# Editing a minibinder against an ENTH domain-containing protein

The target is an ENTH domain-containing protein from Euteleostomi.

Target sequence: MSGQTLTDRIAAAQYQLTGSDMARAVCKATTHEVMAPKKKHLEYLVSATNTTNVNIPQMADTLFERATNASWVVVFKALVTTHHMCVHGNEAMTCLHSSDGTDDT

Starting binder: SSNMTPRERLEVILKSAKENLAKAKPLLDKIFYRMLIAFSEAALKGEDSLVEIAKGLEEGKKFLEPGSRLRRIADDFIEFLNELIEEERNQ

All structures and binding effects described here were computed, not measured.

## Candidate 1: L27M/I31V/F63Q

In the binder's second helix, Leu27 and Ile31 shared a largely hydrophobic target patch around Leu63, Phe64 and Thr82. In its third helix, Phe63 touched target Ala36. The candidate was predicted to bind worse, and the starting design remained the parent. No reliable bound structure emerged, leaving the cause unclear.

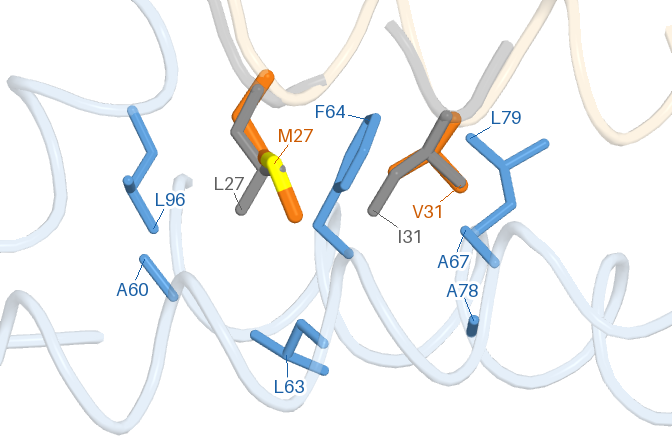
I31V and L27M near target Leu63, Phe64 and Leu79, with old side chains gray, new ones orange and target residues blue. Dashes in these pictures mark polar contacts in a single prediction; a bond that most other predictions lack is treated as absent in the text.

## Candidate 2: R34S

Binder Arg34, in helix 2, lay against target Ala67 and Thr68 and hydrogen-bonded to their backbone. Computed binding went down, so the edit was dropped. Serine only grazed the target, probably being too short to span the gap.

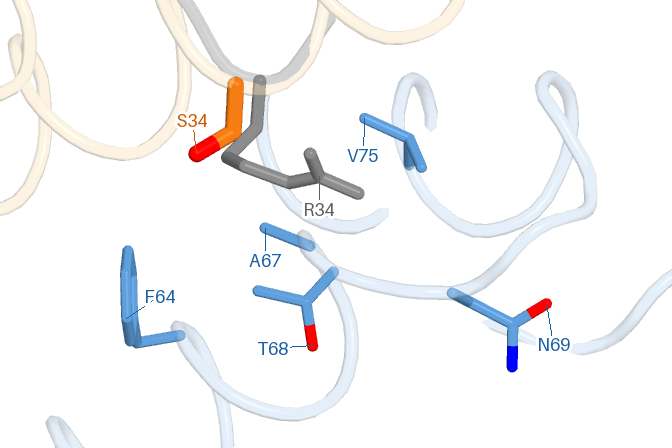
R34S beside target Phe64, Ala67 and Thr68.

## Candidate 3: I53M

Binder Ile53, in helix 3, had no consistent contact with the target. The edit was expected to help and entered the parent. The longer, flexible methionine just reached target Trp72, though so light a touch may not explain the gain.

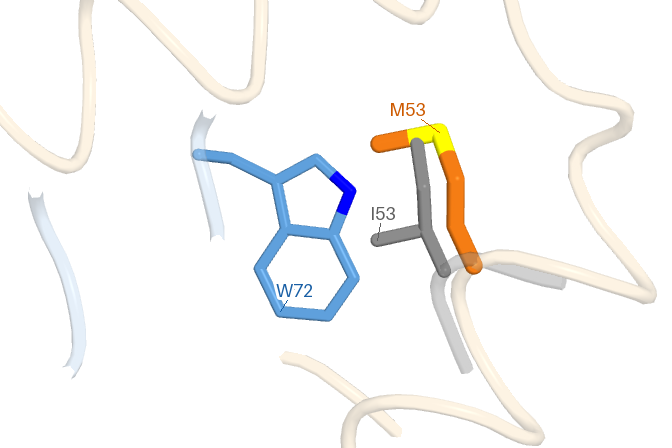
I53M near target Trp72.

## Candidate 4: D48A/L70I

Asp48, in a binder loop, hydrogen-bonded to target Trp72, while Leu70 in helix 4 rested on target Leu79 and His83. The predicted effect was positive, and both edits were kept.

Ile70 retained both partners and Ala48 only brushed Trp72, so that hydrogen bond seemed dispensable. Binder Leu28, Ile31 and Phe39 picked up contacts with target Cys86, Phe64 and Phe76, respectively. A subtle reseating may have helped, but neither edit could be credited alone.

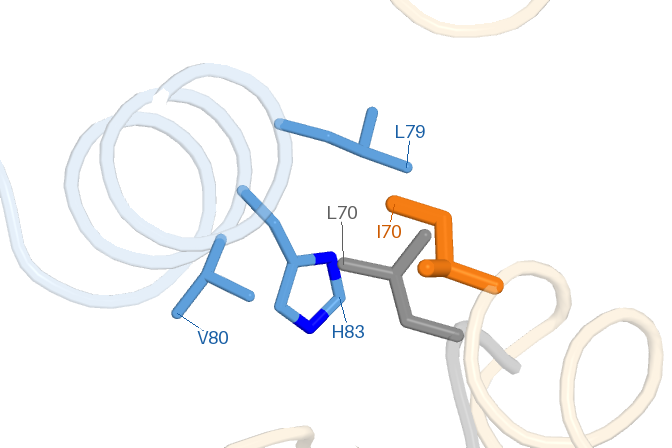
L70I among target Leu79, Val80 and His83.

## Candidate 5: F63I

Binder Phe63 now touched target Ala36 and Val80. Computed binding hardly moved, and the parent stayed. Isoleucine kept those partners and added target Pro37 and Leu42, suggesting that a hydrophobic side chain could serve here without an aromatic ring.

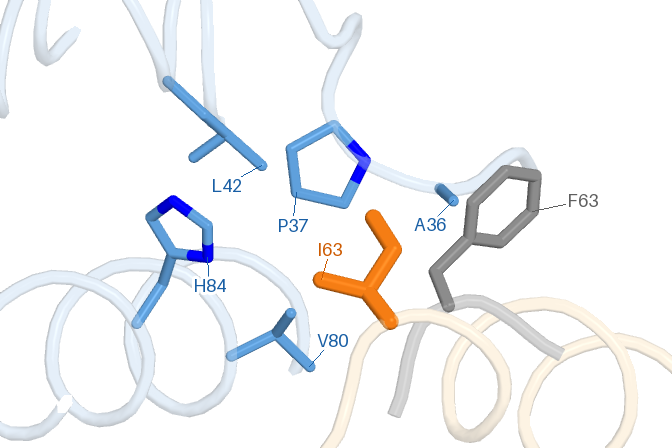
F63I amid target Ala36, Pro37, Leu42 and Val80.

## Candidate 6: L28K

Binder Leu28, in helix 2, sat against target Thr82, His83 and Cys86. Lysine was predicted to weaken binding greatly and was discarded. It lay toward target Cys86, Leu96 and His97, away from Thr82 and His83, and binder Leu27 also lost Thr82. A positive charge may have been poorly accommodated between the histidines.

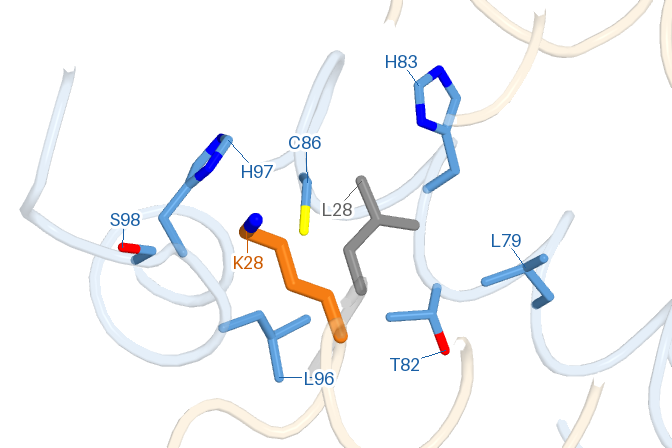
L28K among target Thr82, His83, Cys86 and His97.

## Candidate 7: G56V

With no side chain, binder Gly56 in helix 3 scarcely reached target Trp72. The candidate was predicted to bind better and became the parent. Valine nestled against target Val34, Met35, Trp72 and Phe76, and binder Ala42 and Ala48 also settled onto Trp72. The likely benefit was filling an empty hydrophobic space.

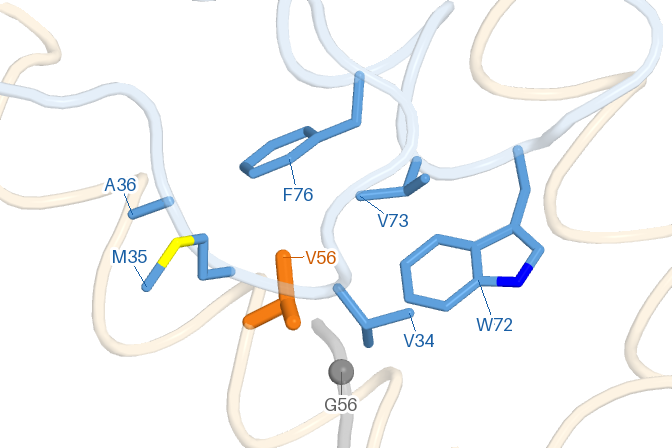
G56V among target Val34, Met35, Trp72 and Phe76.

## Candidate 8: K25A/A38L/E59L

Binder Lys25, in a loop, had no lasting target contact. Ala38 in helix 2 touched target Trp72 and Val75, and Glu59 in helix 3 skimmed target Ala36. Together the edits were expected to hurt, and none was kept.

The new residues found no new partners, while binder Ala42 lost Trp72 and Val56 lost target Met35. Added bulk may have disturbed that neighborhood.

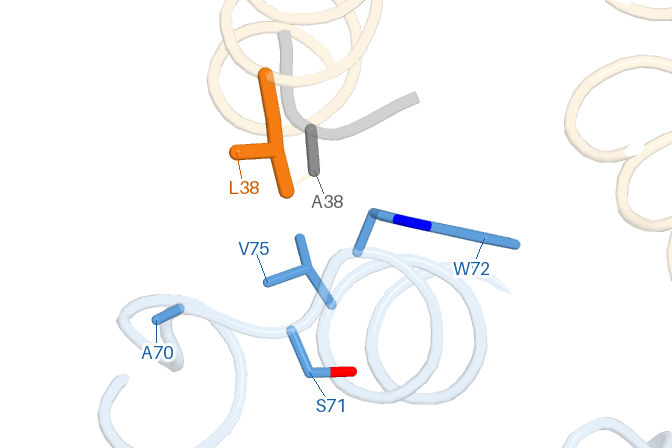
A38L beside target Trp72 and Val75.

## Candidate 9: L27K

Binder Leu27 packed against target Ala60, Phe64, Thr82 and Leu96, sharing a backbone hydrogen bond with the last. The predicted effect was neutral, leaving the parent unchanged. Lysine kept the Leu96 contacts, gave up the others and formed a salt bridge with target Asp61. That charge pair may have offset the lost packing.

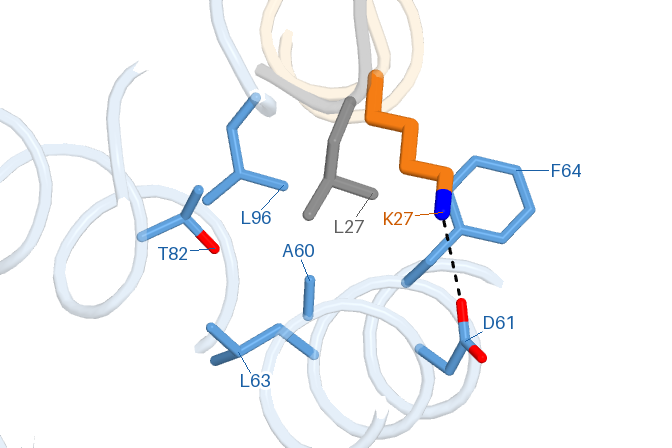
L27K near target Asp61, Phe64 and Leu96.

## Candidate 10: L28Q/L57F

Binder Leu28 touched target Thr82, His83 and His97 and made a backbone hydrogen bond with Leu96. Leu57, in helix 3, leaned on target Phe76. Computed binding fell, and the pair was set aside.

Gln28 hydrogen-bonded to His83 but lost its other partners. Phe57 added target Trp72, while binder Phe39 lost Phe76. Either thinner contact at position 28 or crowding at 57 could have been responsible.

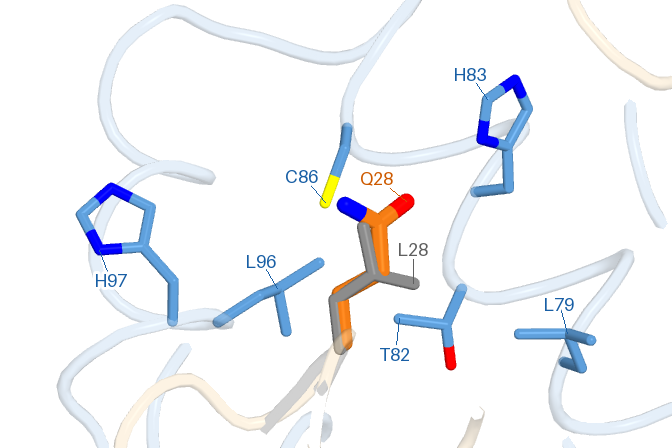
L28Q near target Thr82, His83 and His97.

## Candidate 11: F63M/E65K

Binder Phe63 lay on target Lys39, Leu42 and Val80, and Glu65, in the following loop, touched target Val87. Predicted binding was about the same, so the parent stood. Met63 kept its partners and added target Pro37, while Lys65 gained backbone-mediated hydrogen bonds with target His83 and Asp103. Exposed hydrogen bonds compete with water, perhaps explaining why these brought no net gain.

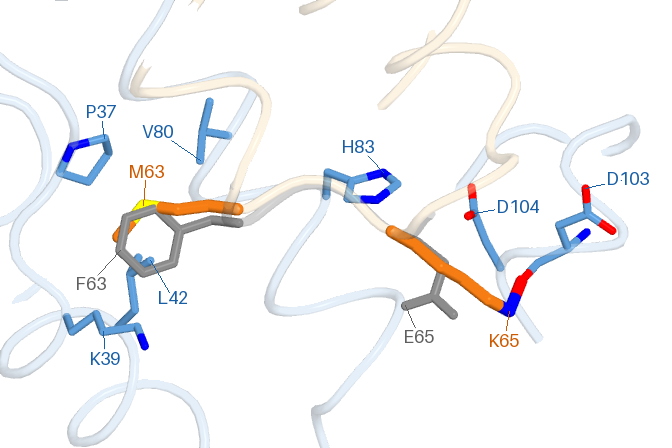
F63M and E65K near target Leu42, Val80, His83 and Asp103.

## Candidate 12: A38L/F39M

In binder helix 2, Ala38 touched target Trp72 and Val75, and Phe39 touched Trp72 and Phe76. The pair was expected to make little difference and was not adopted. Leu38 kept the same partners, Met39 kept only Trp72, and binder Ala42 and Ala48 lost that ring. New contacts from binder Arg34 and Phe63 may have compensated.

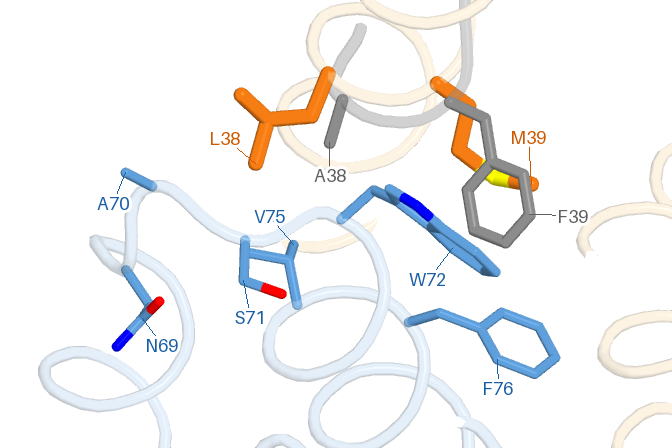
A38L and F39M around target Trp72, Val75 and Phe76.

## Candidate 13: L28E/F39M/E65L

Binder Leu28 still met target Thr82, His83, Leu96 and His97; Phe39 met Trp72 and Phe76; and Glu65 met Val87. These edits were predicted to strengthen binding, and all three were carried forward.

Glu28 preserved leucine's contacts and added hydrogen bonds to target His83, His97 and the Ser98 backbone. Leu65 kept Val87 and hydrogen-bonded through its backbone to His83, while Met39 let go of Phe76. An acid seemed well suited to the histidines, consistent with lysine's poor showing there, but its contribution was not isolated.

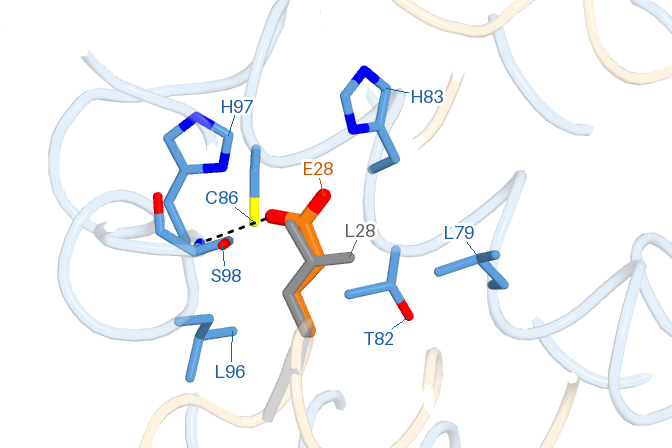
L28E among target His83, His97 and Ser98.

## Candidate 14: M35F/L57H

Binder Met35, in helix 2, covered target Phe76 and Leu79, and Leu57 also touched Phe76. The predicted effect was negative, and the parent was retained. Phe35 kept both partners and His57 added target Trp72, yet binder Leu27, Glu28 and Asp29 each lost a contact. The rigid rings may have shifted the binder, or histidine may have been too polar for this spot.

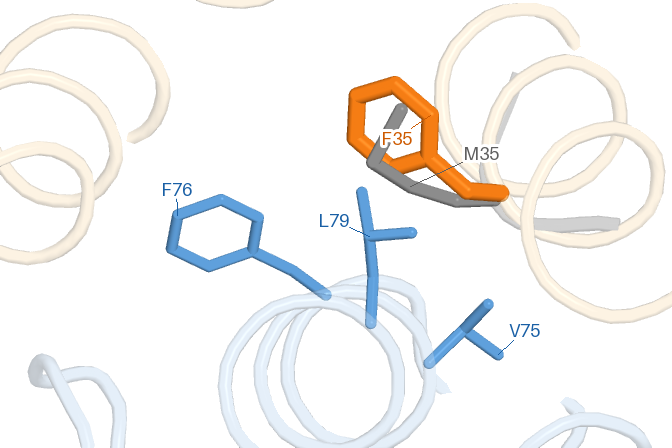
M35F against target Phe76 and Leu79.

## Candidate 15: F63Q/I70M

Binder Phe63 rested on target Lys39, Leu42 and Val80, and Ile70 on target Leu79. The candidate was predicted to bind worse and went no further. Gln63 lost Lys39, and Met70 traded Leu79 for target His83. Both plausibly reduced hydrophobic coverage, though their effects could not be separated.

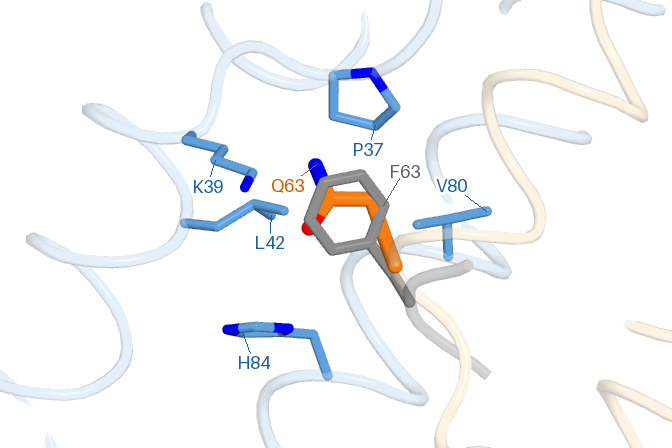
F63Q near target Lys39, Leu42 and Val80.

## Candidate 16: R34Q

In this parent, binder Arg34 lay against target Phe64 and Ala67 without its earlier hydrogen bonds. Computed binding held steady, and arginine stayed. Glutamine made only glancing contacts, as serine had. Its greater length may have sufficed, or arginine may simply have had less to lose by now.

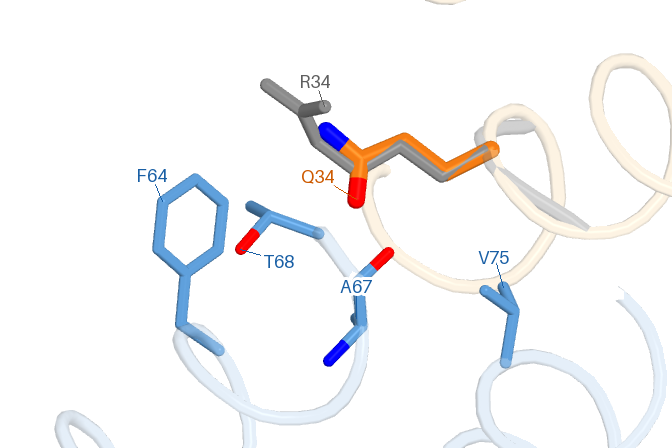
R34Q near target Phe64, Ala67 and Thr68.

## Candidate 17: L27F/G60V

Binder Leu27 fitted among target Ala60, Leu63, Phe64, Thr82 and Leu96. Gly60, in helix 3, lightly touched target Ala36, Phe76 and Val80. Computed binding dropped sharply, and both edits were rejected.

Val60 pressed against those three residues, while Phe27 lost Leu96. Binder Pro26 and Glu28 also lost contacts along target Leu96 to Ser98. Extra bulk at either position may have pried the binder from that stretch.

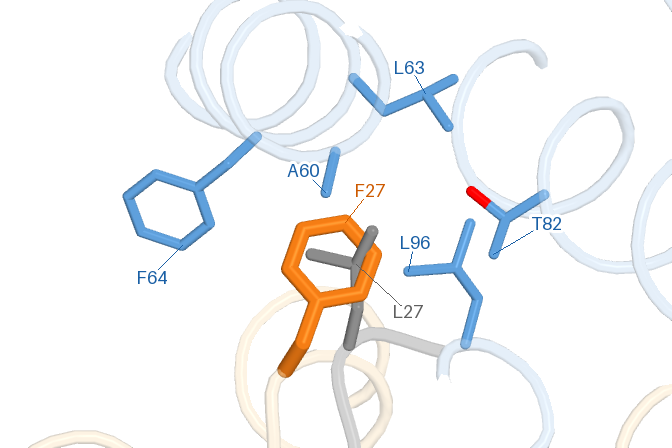
L27F among target Leu63, Phe64, Thr82 and Leu96.

## Candidate 18: A42S

Binder Ala42, in helix 2, sat on target Trp72. No real change in binding was predicted, and alanine remained. Serine held the ring more loosely, but binder Met39 gained target Phe76, perhaps balancing a small loss.

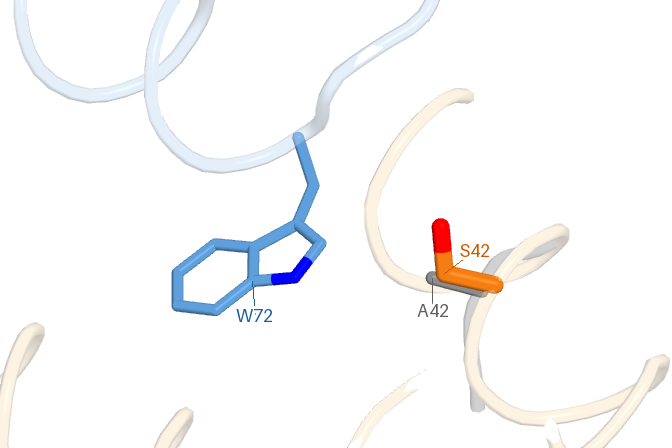
A42S beside target Trp72.

## Candidate 19: L64D

Leu64, in a binder loop, covered target Val80 and His83. Aspartate was expected to hurt and was not kept. It lost Val80 and only grazed His83, and contacts from binder Glu28, Ala42 and Val56 slipped too. A short, charged side chain was probably a poor cover for the nonpolar valine.

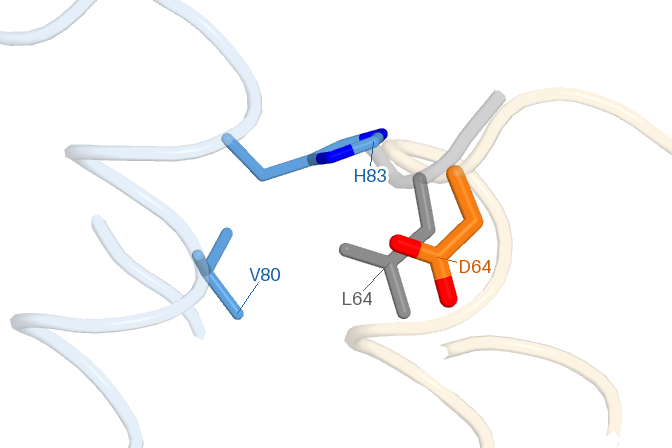
L64D beside target Val80 and His83.

## The resulting design

Candidate 13 was the best overall, carrying L28E/F39M/D48A/I53M/G56V/E65L/L70I. It was predicted to bind far better than the starting design, with a confidently modelled interface.

Final binder: SSNMTPRERLEVILKSAKENLAKAKPLEDKIFYRMLIAMSEAALKGEASLVEMAKVLEEGKKFLLPGSRIRRIADDFIEFLNELIEEERNQ

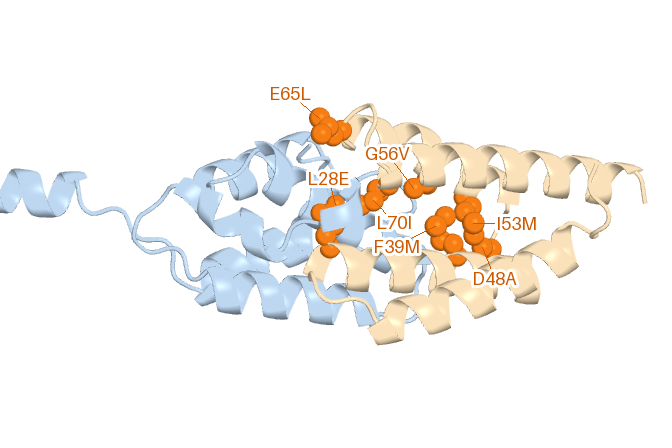
The final complex, with the target pale blue, the binder pale orange and side chains that differ from the start as orange spheres.

## What this target wants from a binder

The predictions favored hydrophobic coverage of target Phe64, Trp72, Phe76, Leu79 and Val80. Binder Leu27, Ile31 and Met35 carried much of this along helix 2, supported by Leu57, Leu64 and Ile70. The clearest single-edit gains came near target Trp72, from valine at binder position 56 and methionine at 53.

At the polar patch around target His83, His97 and Ser98, the favored design placed glutamate at binder position 28, although that edit arrived with two others. Elsewhere there was latitude: binder position 63 accepted phenylalanine, isoleucine or methionine, 27 tolerated lysine paired with target Asp61, 34 tolerated glutamine, and 42 took alanine or serine.

The predictions argued against lysine at binder position 28, aspartate at 64 and, in the starting design, serine at 34. Glutamine at 63, rings at 35 or 57, and extra bulk at 27 and 60 were also disfavored, though only in combinations that left the individual causes uncertain.